Client: The target is an FHA domain-containing protein from Pseudoalteromonas: MAHLLLAQTNDHILLKPLHRFGRAQDEVDTQVFGIEISRHHAVIVWTGEQWMLKDISKNGVFVNQVKISPEVDTVLSLGDVITFSDLHPHSFVVSSLAPPKQSG

The starting nanobody is: EVQLLESGGGLVQPGGSLRLSCAASGFPFDPVHDNWVRQAPGKGPEWVSGIVGRPGATYYADSVQGRFTISRDNSKNTLYLQMNSLRAEDTAVYYCARRPSRYFINGQIRLSDISRGQGTLVTVSS

A model of the two together, with the target as the first chain:
Amino acid sequence: MAHLLLAQTNDHILLKPLHRFGRAQDEVDTQVFGIEISRHHAVIVWTGEQWMLKDISKNGVFVNQVKISPEVDTVLSLGDVITFSDLHPHSFVVSSLAPPKQSG
Amino acid sequence: EVQLLESGGGLVQPGGSLRLSCAASGFPFDPVHDNWVRQAPGKGPEWVSGIVGRPGATYYADSVQGRFTISRDNSKNTLYLQMNSLRAEDTAVYYCARRPSRYFINGQIRLSDISRGQGTLVTVSS
Repeated sequence: MAHLLLAQTNDHILLKPLHRFGRAQDEVDTQVFGIEISRHHAVIVWTGEQWMLKDISKNGVFVNQVKISPEVDTVLSLGDVITFSDLHPHSFVVSSLAPPKQSG
Repeated sequence: EVQLLESGGGLVQPGGSLRLSCAASGFPFDPVHDNWVRQAPGKGPEWVSGIVGRPGATYYADSVQGRFTISRDNSKNTLYLQMNSLRAEDTAVYYCARRPSRYFINGQIRLSDISRGQGTLVTVSS
């Protein structure tokens, strides 16, 4: 199973095949807090071949301390460090990229 | 193109220590995003540790936290993994993975490819 490690708490976030991040508790799969965080901030999606990250925020998404472009999807790799704003206090590390399990 | 070579593996008793090295050849990147990944026989790859930026923020998988230390010597273009208090479950082939962190944000993103070497075998056995 693919998951992220929330570095500051050691919590694991198990990725759904379409996993939404943002401030809007009822409309996302993982809530991210902060005034600079959009209600719908980012999506991680399994394409059938790889895990992709998409920035849909107002203030940006950062991978390995570099802002990614909202115009293209970013292929995730093991060890990538995602932050959902510049200098956001929480870092999400791509600790597993296994494909989603087929349900029985 | 950057070539990576892992070294420092071997046979060690439980509780022992090893230091792995990953030397890069070709043109060095500055700064870089560096990781150690391991693969035990019959299992998929497991992320172990990473270092991002300068002077370097370090990150560790739960299974190695407190026992392993990642470090980087940019003057030698070399990544290290100090492994202490080794356990049988640490037995694996260890790979370094190096990714330049440079992105050009002018309406275009350049995504770094991850480079891996052939790996170095660590066997922890009594």

Consultant: Every structure here, like every gain, loss or tie, is a computational estimate rather than a measurement.

Client: If H33Y/I114V went into the binder, numbering sequentially along the chain, would the complex be more or less stable?

Consultant: Far less stable than the start, our baseline, the predictions say. H33 in CDR1 hydrogen-bonds to the target's N64 and G79 backbone, while I114 in CDR3 only grazes target S77. The variant has no reliable binding mode. Tyrosine may be too bulky, but either mutation could be responsible.

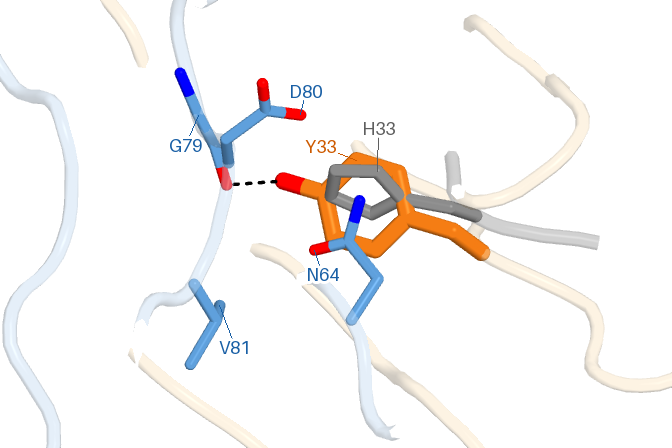
H33Y beside target N64, G79, D80 and V81, with the old side chain gray, the new one orange and target residues blue. The close-ups each come from a single predicted structure, whose polar contacts are dashed; only those that persist from model to model count as bonds in the text.

Client: I'm thinking about Y59F. Worth it?

Consultant: Probably not; binding is predicted to fall sharply. Y59 in CDR2 lies against target A7, V81, S91 and V93. Phenylalanine lacks only the hydroxyl, yet the binder can no longer be placed with confidence. Those packing contacts alone don't explain it.

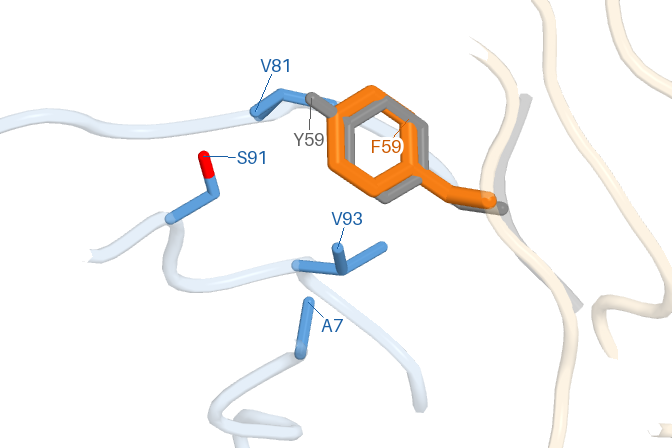
Y59F among target A7, V81, S91 and V93.

Client: Were the binder to carry H33Q/G107D, how would it fare?

Consultant: Likely far worse than the baseline, with no dependable fit. Glutamine is polar, but its flexible chain may not reproduce histidine's bonds to target N64 and G79. G107 in CDR3 has no lasting target contact, though replacing a glycine can restrict a loop. The two effects can't be separated.

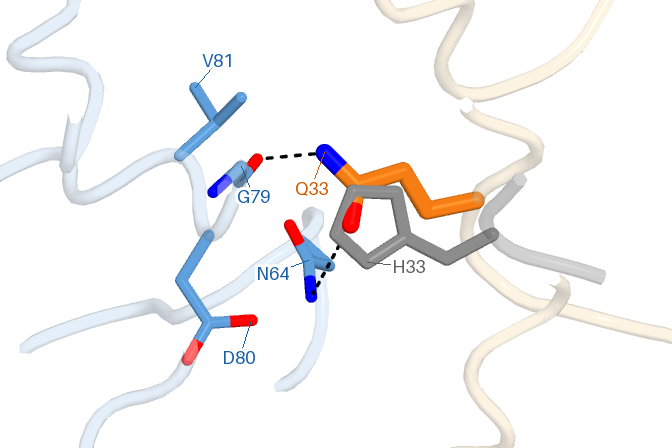
H33Q beside target N64, G79, D80 and V81.

Client: Briefly: Y59I/Y103F and binding?

Consultant: They are predicted to impair it severely, leaving the binder's placement uncertain. One mutation removes the ring covering target V81 and V93. The other takes the hydroxyl from a CDR3 residue resting on target V66. Given Y59F, I suspect position 59, but this variant doesn't isolate it.

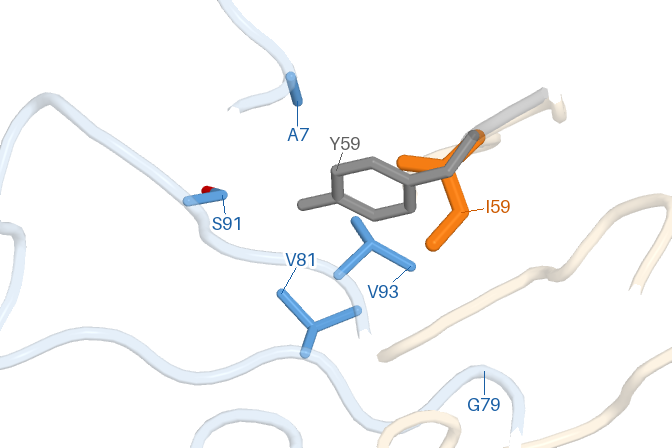
Y59I laid onto the earlier design's pose, with target A7, G79, V81, S91 and V93.

Client: Would N35H make the complex more or less stable?

Consultant: Far less stable, by prediction. N35 in CDR1 just brushes target L78 and G79, and with histidine no convincing complex emerges. There may be too little room for a ring.

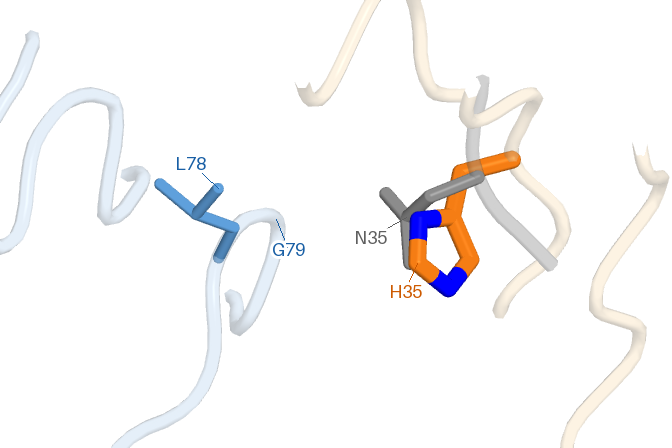
N35H beside target L78 and G79.

Client: Is P28D/H33N worth making?

Consultant: Probably, yes. A gain in binding is predicted, and this becomes the baseline. N33 keeps the hydrogen bonds to target N64 and the G79 backbone without pressing against G79 and D80, so the smaller side chain may fit more comfortably. Binder W47 also reaches target L5. Position 28 has no persistent contact before or after, but the pair shares the credit.

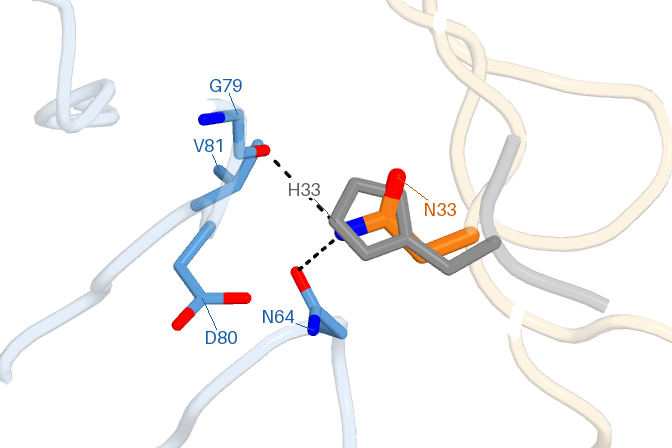
H33N beside target N64, G79, D80 and V81.

Client: How would G53I/R99S fare against that baseline?

Consultant: Likely far worse, with no trustworthy pose. R99 in CDR3 forms a salt bridge with target D80 and a hydrogen bond with S77, and serine has neither its charge nor its reach. Isoleucine might also crowd target Q65, which G53 in CDR2 skims. Either could account for the loss.

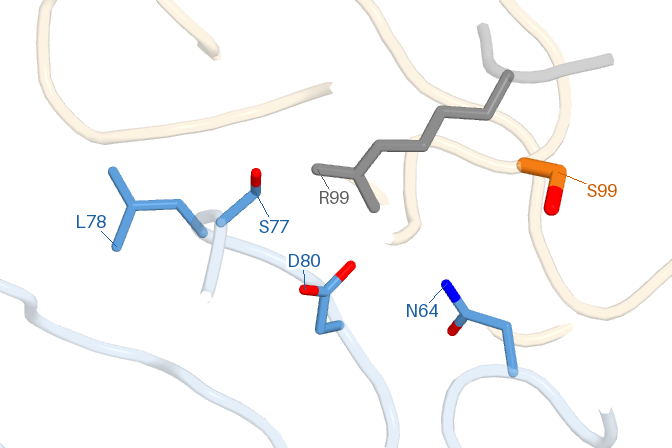
R99S with target N64, S77, L78 and D80.

Client: In short, R99Y and binding?

Consultant: A large impairment is predicted, and the binder finds no clear position. This time R99 changes alone. Tyrosine is large and can hydrogen-bond, but cannot form a salt bridge with target D80, which suggests the positive charge matters.

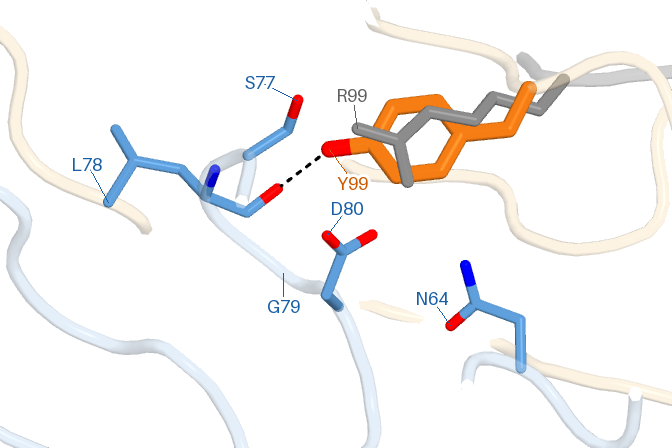
R99Y with target N64, S77, L78, G79 and D80.

Client: With I109T, would the complex be more or less stable?

Consultant: More stable, as modelled, so it joins the baseline. I109 in CDR3 only grazes target V75, whereas T109 sits against V66. Its neighbours engage too: binder Q108 hydrogen-bonds to target E71, and binder R110 and L111 meet target V72 and V66 respectively. The smaller, more polar residue may let the loop settle differently.

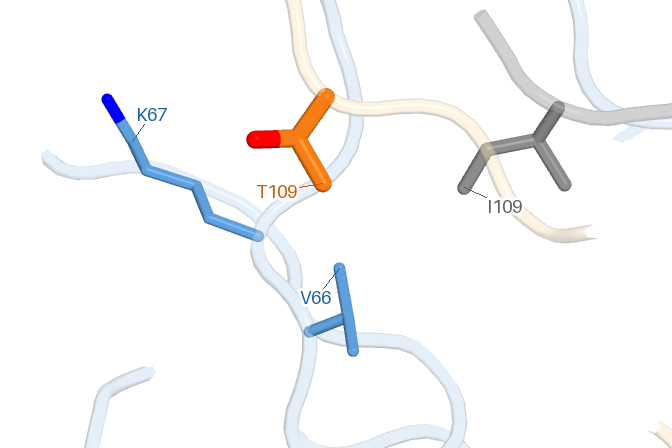
I109T near target V66 and K67, with the old binder laid onto the new pose.

Client: I'm considering N106S. Worth it?

Consultant: Probably not; binding is predicted to fall. Neither side chain holds a target contact, but the pose shifts. Binder R99 gains a hydrogen bond to the target's L78 backbone, while binder Q108, R110 and L111 let go of target E71, V72 and V63. N106 may help shape CDR3.

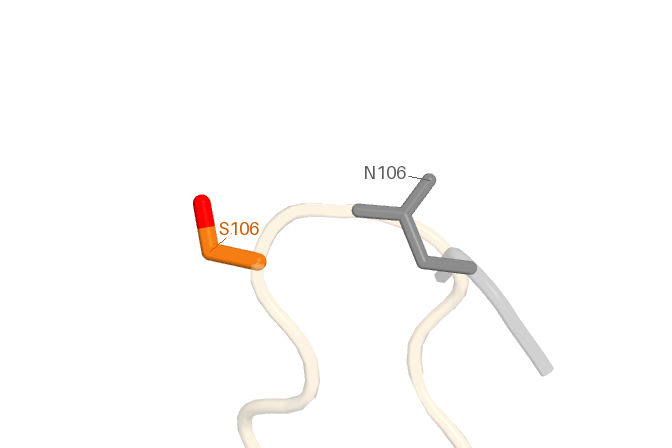
N106S, with the old binder laid onto the new pose and no target residue close enough to draw.

Client: How would a binder carrying Y59W compare with the baseline?

Consultant: Likely far worse. Tryptophan still covers target A7, V81, S91 and V93, but lacks the hydrogen bond that Y59 makes to S91 in this baseline. The CDR3 contacts with target E71 and V72 also go. A larger ring seems no substitute for tyrosine's shape and hydroxyl.

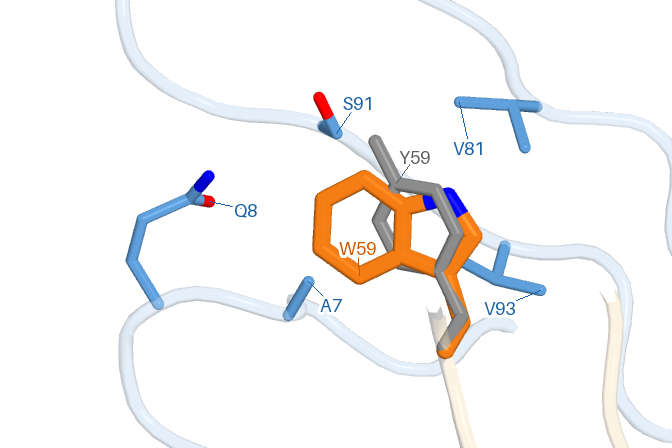
Y59W among target A7, Q8, V81, S91 and V93.

Client: Briefly: F104D and binding?

Consultant: It is predicted to improve it, and is carried forward. Neither residue at this CDR3 position touches the target consistently, so the effect looks indirect. Binder P31 now meets target Q65 and V66, and binder R99 nestles against target D80. Contacts from binder V52, Q108 and R110 to target V81, E71 and V72 are lost, however, so the contacts don't fully explain the gain.

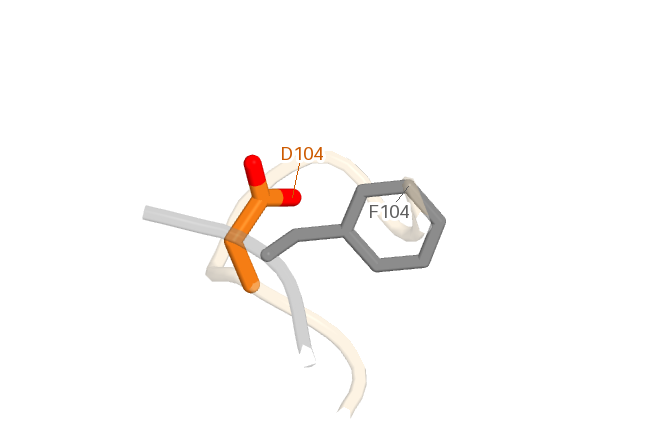
F104D, with no target residue close enough to draw.

Client: If Y59F went into this baseline, would the complex be more or less stable?

Consultant: Far less stable, again by prediction. F59 keeps tyrosine's packing partners but loses the hydrogen bond to target S91. Binder V52 regains target V81, while binder P31 leaves target Q65 and V66, and binder L111 leaves target N64. Losses in both backgrounds point to the hydroxyl.

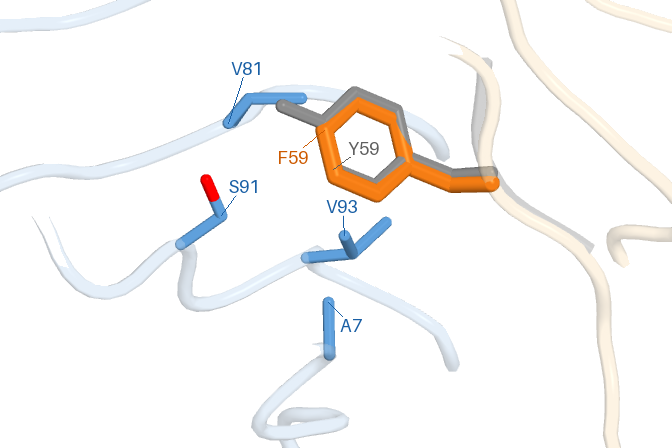
Y59F among target A7, V81, S91 and V93.

Client: Is V52I worth including?

Consultant: Not for binding; little change is expected, so the baseline keeps valine. Both residues at this CDR2 position lie against target N64 and Q65, and the longer isoleucine also reaches V81. Binder V37 meets target L78, but the bond from binder Y59 to target S91 disappears. These changes may offset each other, or that bond may be only part of tyrosine's value.

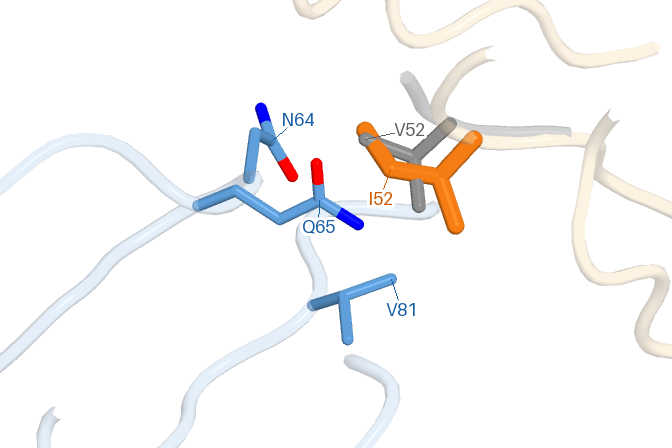
V52I beside target N64, Q65 and V81.

Client: Were the binder to carry S101K, how would it fare?

Consultant: Likely on par with the baseline, which stays. S101 in CDR3 skims target V66, and lysine's long chain rests against it. Binder V32 and V52 pick up target N64 and V81, but binder P31 loses target Q65 and V66, and binder L111 loses target N64. It looks like an even trade.

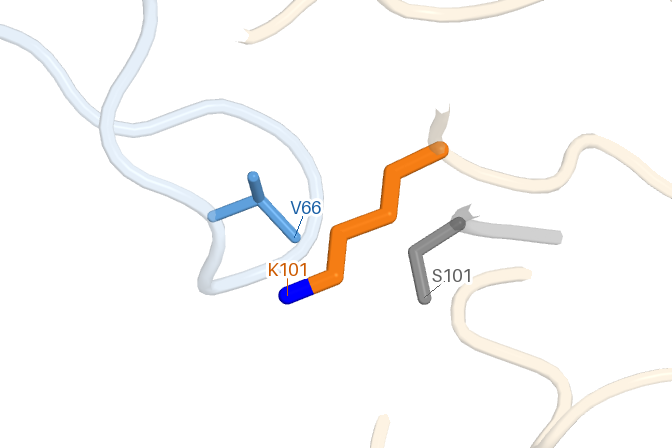
S101K beside target V66.

Client: In short, N33H and binding?

Consultant: It is predicted to impair it, so N33 stays. Histidine keeps the same hydrogen bonds and again presses against target G79 and D80. Binder V52 gains target V81, while binder L111 loses target N64. Because binder D28 remains, this variant isolates position 33: asparagine is favored despite touching less, perhaps because the ring crowds the site.

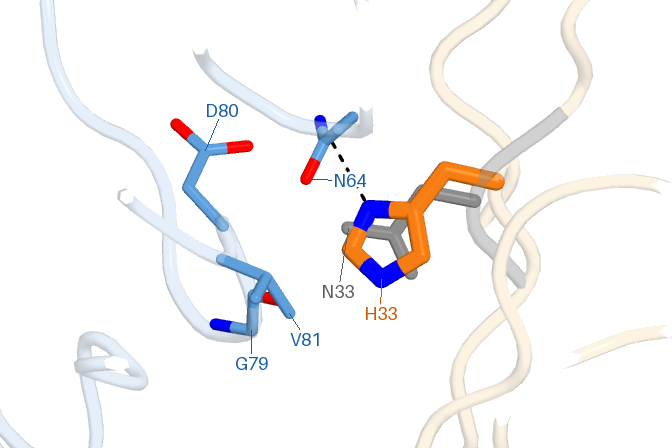
N33H beside target N64, G79, D80 and V81.

Client: Which design comes out best overall?

Consultant: The one carrying P28D/H33N/F104D/I109T, which has a confidently modelled interface and is predicted to bind far better than the start: EVQLLESGGGLVQPGGSLRLSCAASGFDFDPVNDNWVRQAPGKGPEWVSGIVGRPGATYYADSVQGRFTISRDNSKNTLYLQMNSLRAEDTAVYYCARRPSRYDINGQTRLSDISRGQGTLVTVSS

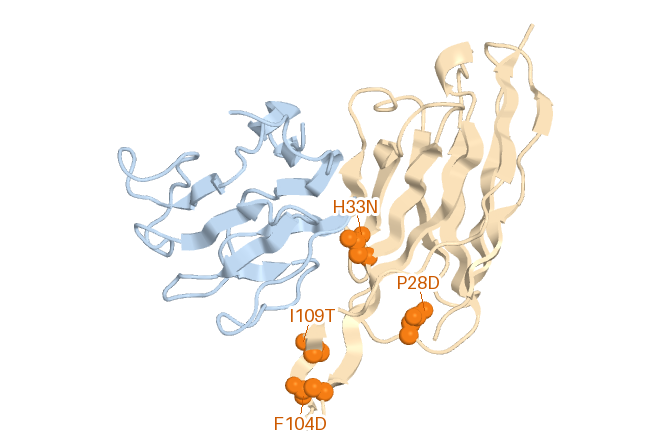
The whole final complex, with the target pale blue, the binder pale orange and side chains that differ from the start as orange spheres.

Client: What does this target want from a binder?

Consultant: The predictions favor three anchors. At binder position 33, a compact asparagine hydrogen-bonds to target N64 and the G79 backbone. At 59, tyrosine covers target A7, V81 and V93 and offers its hydroxyl to S91. At 99, arginine pairs with target D80 and, in the final design, bonds to the V75 backbone.

Around them, the binder's framework W47 lies across target L5, L78, G79, V93 and S95, though no variant tests it. Binder P31, V52, T109 and L111 cover the target stretch from V63 to V66. In CDR3, the predictions prefer aspartate at 104 and threonine at 109 to the original hydrophobic residues, and asparagine to serine at 106.

They argue against rings at binder positions 33 and 35, other aromatics at 59, and losing the charge at 99. Larger side chains at 52 and 101, namely isoleucine and lysine, are tolerated but bring no predicted gain in binding.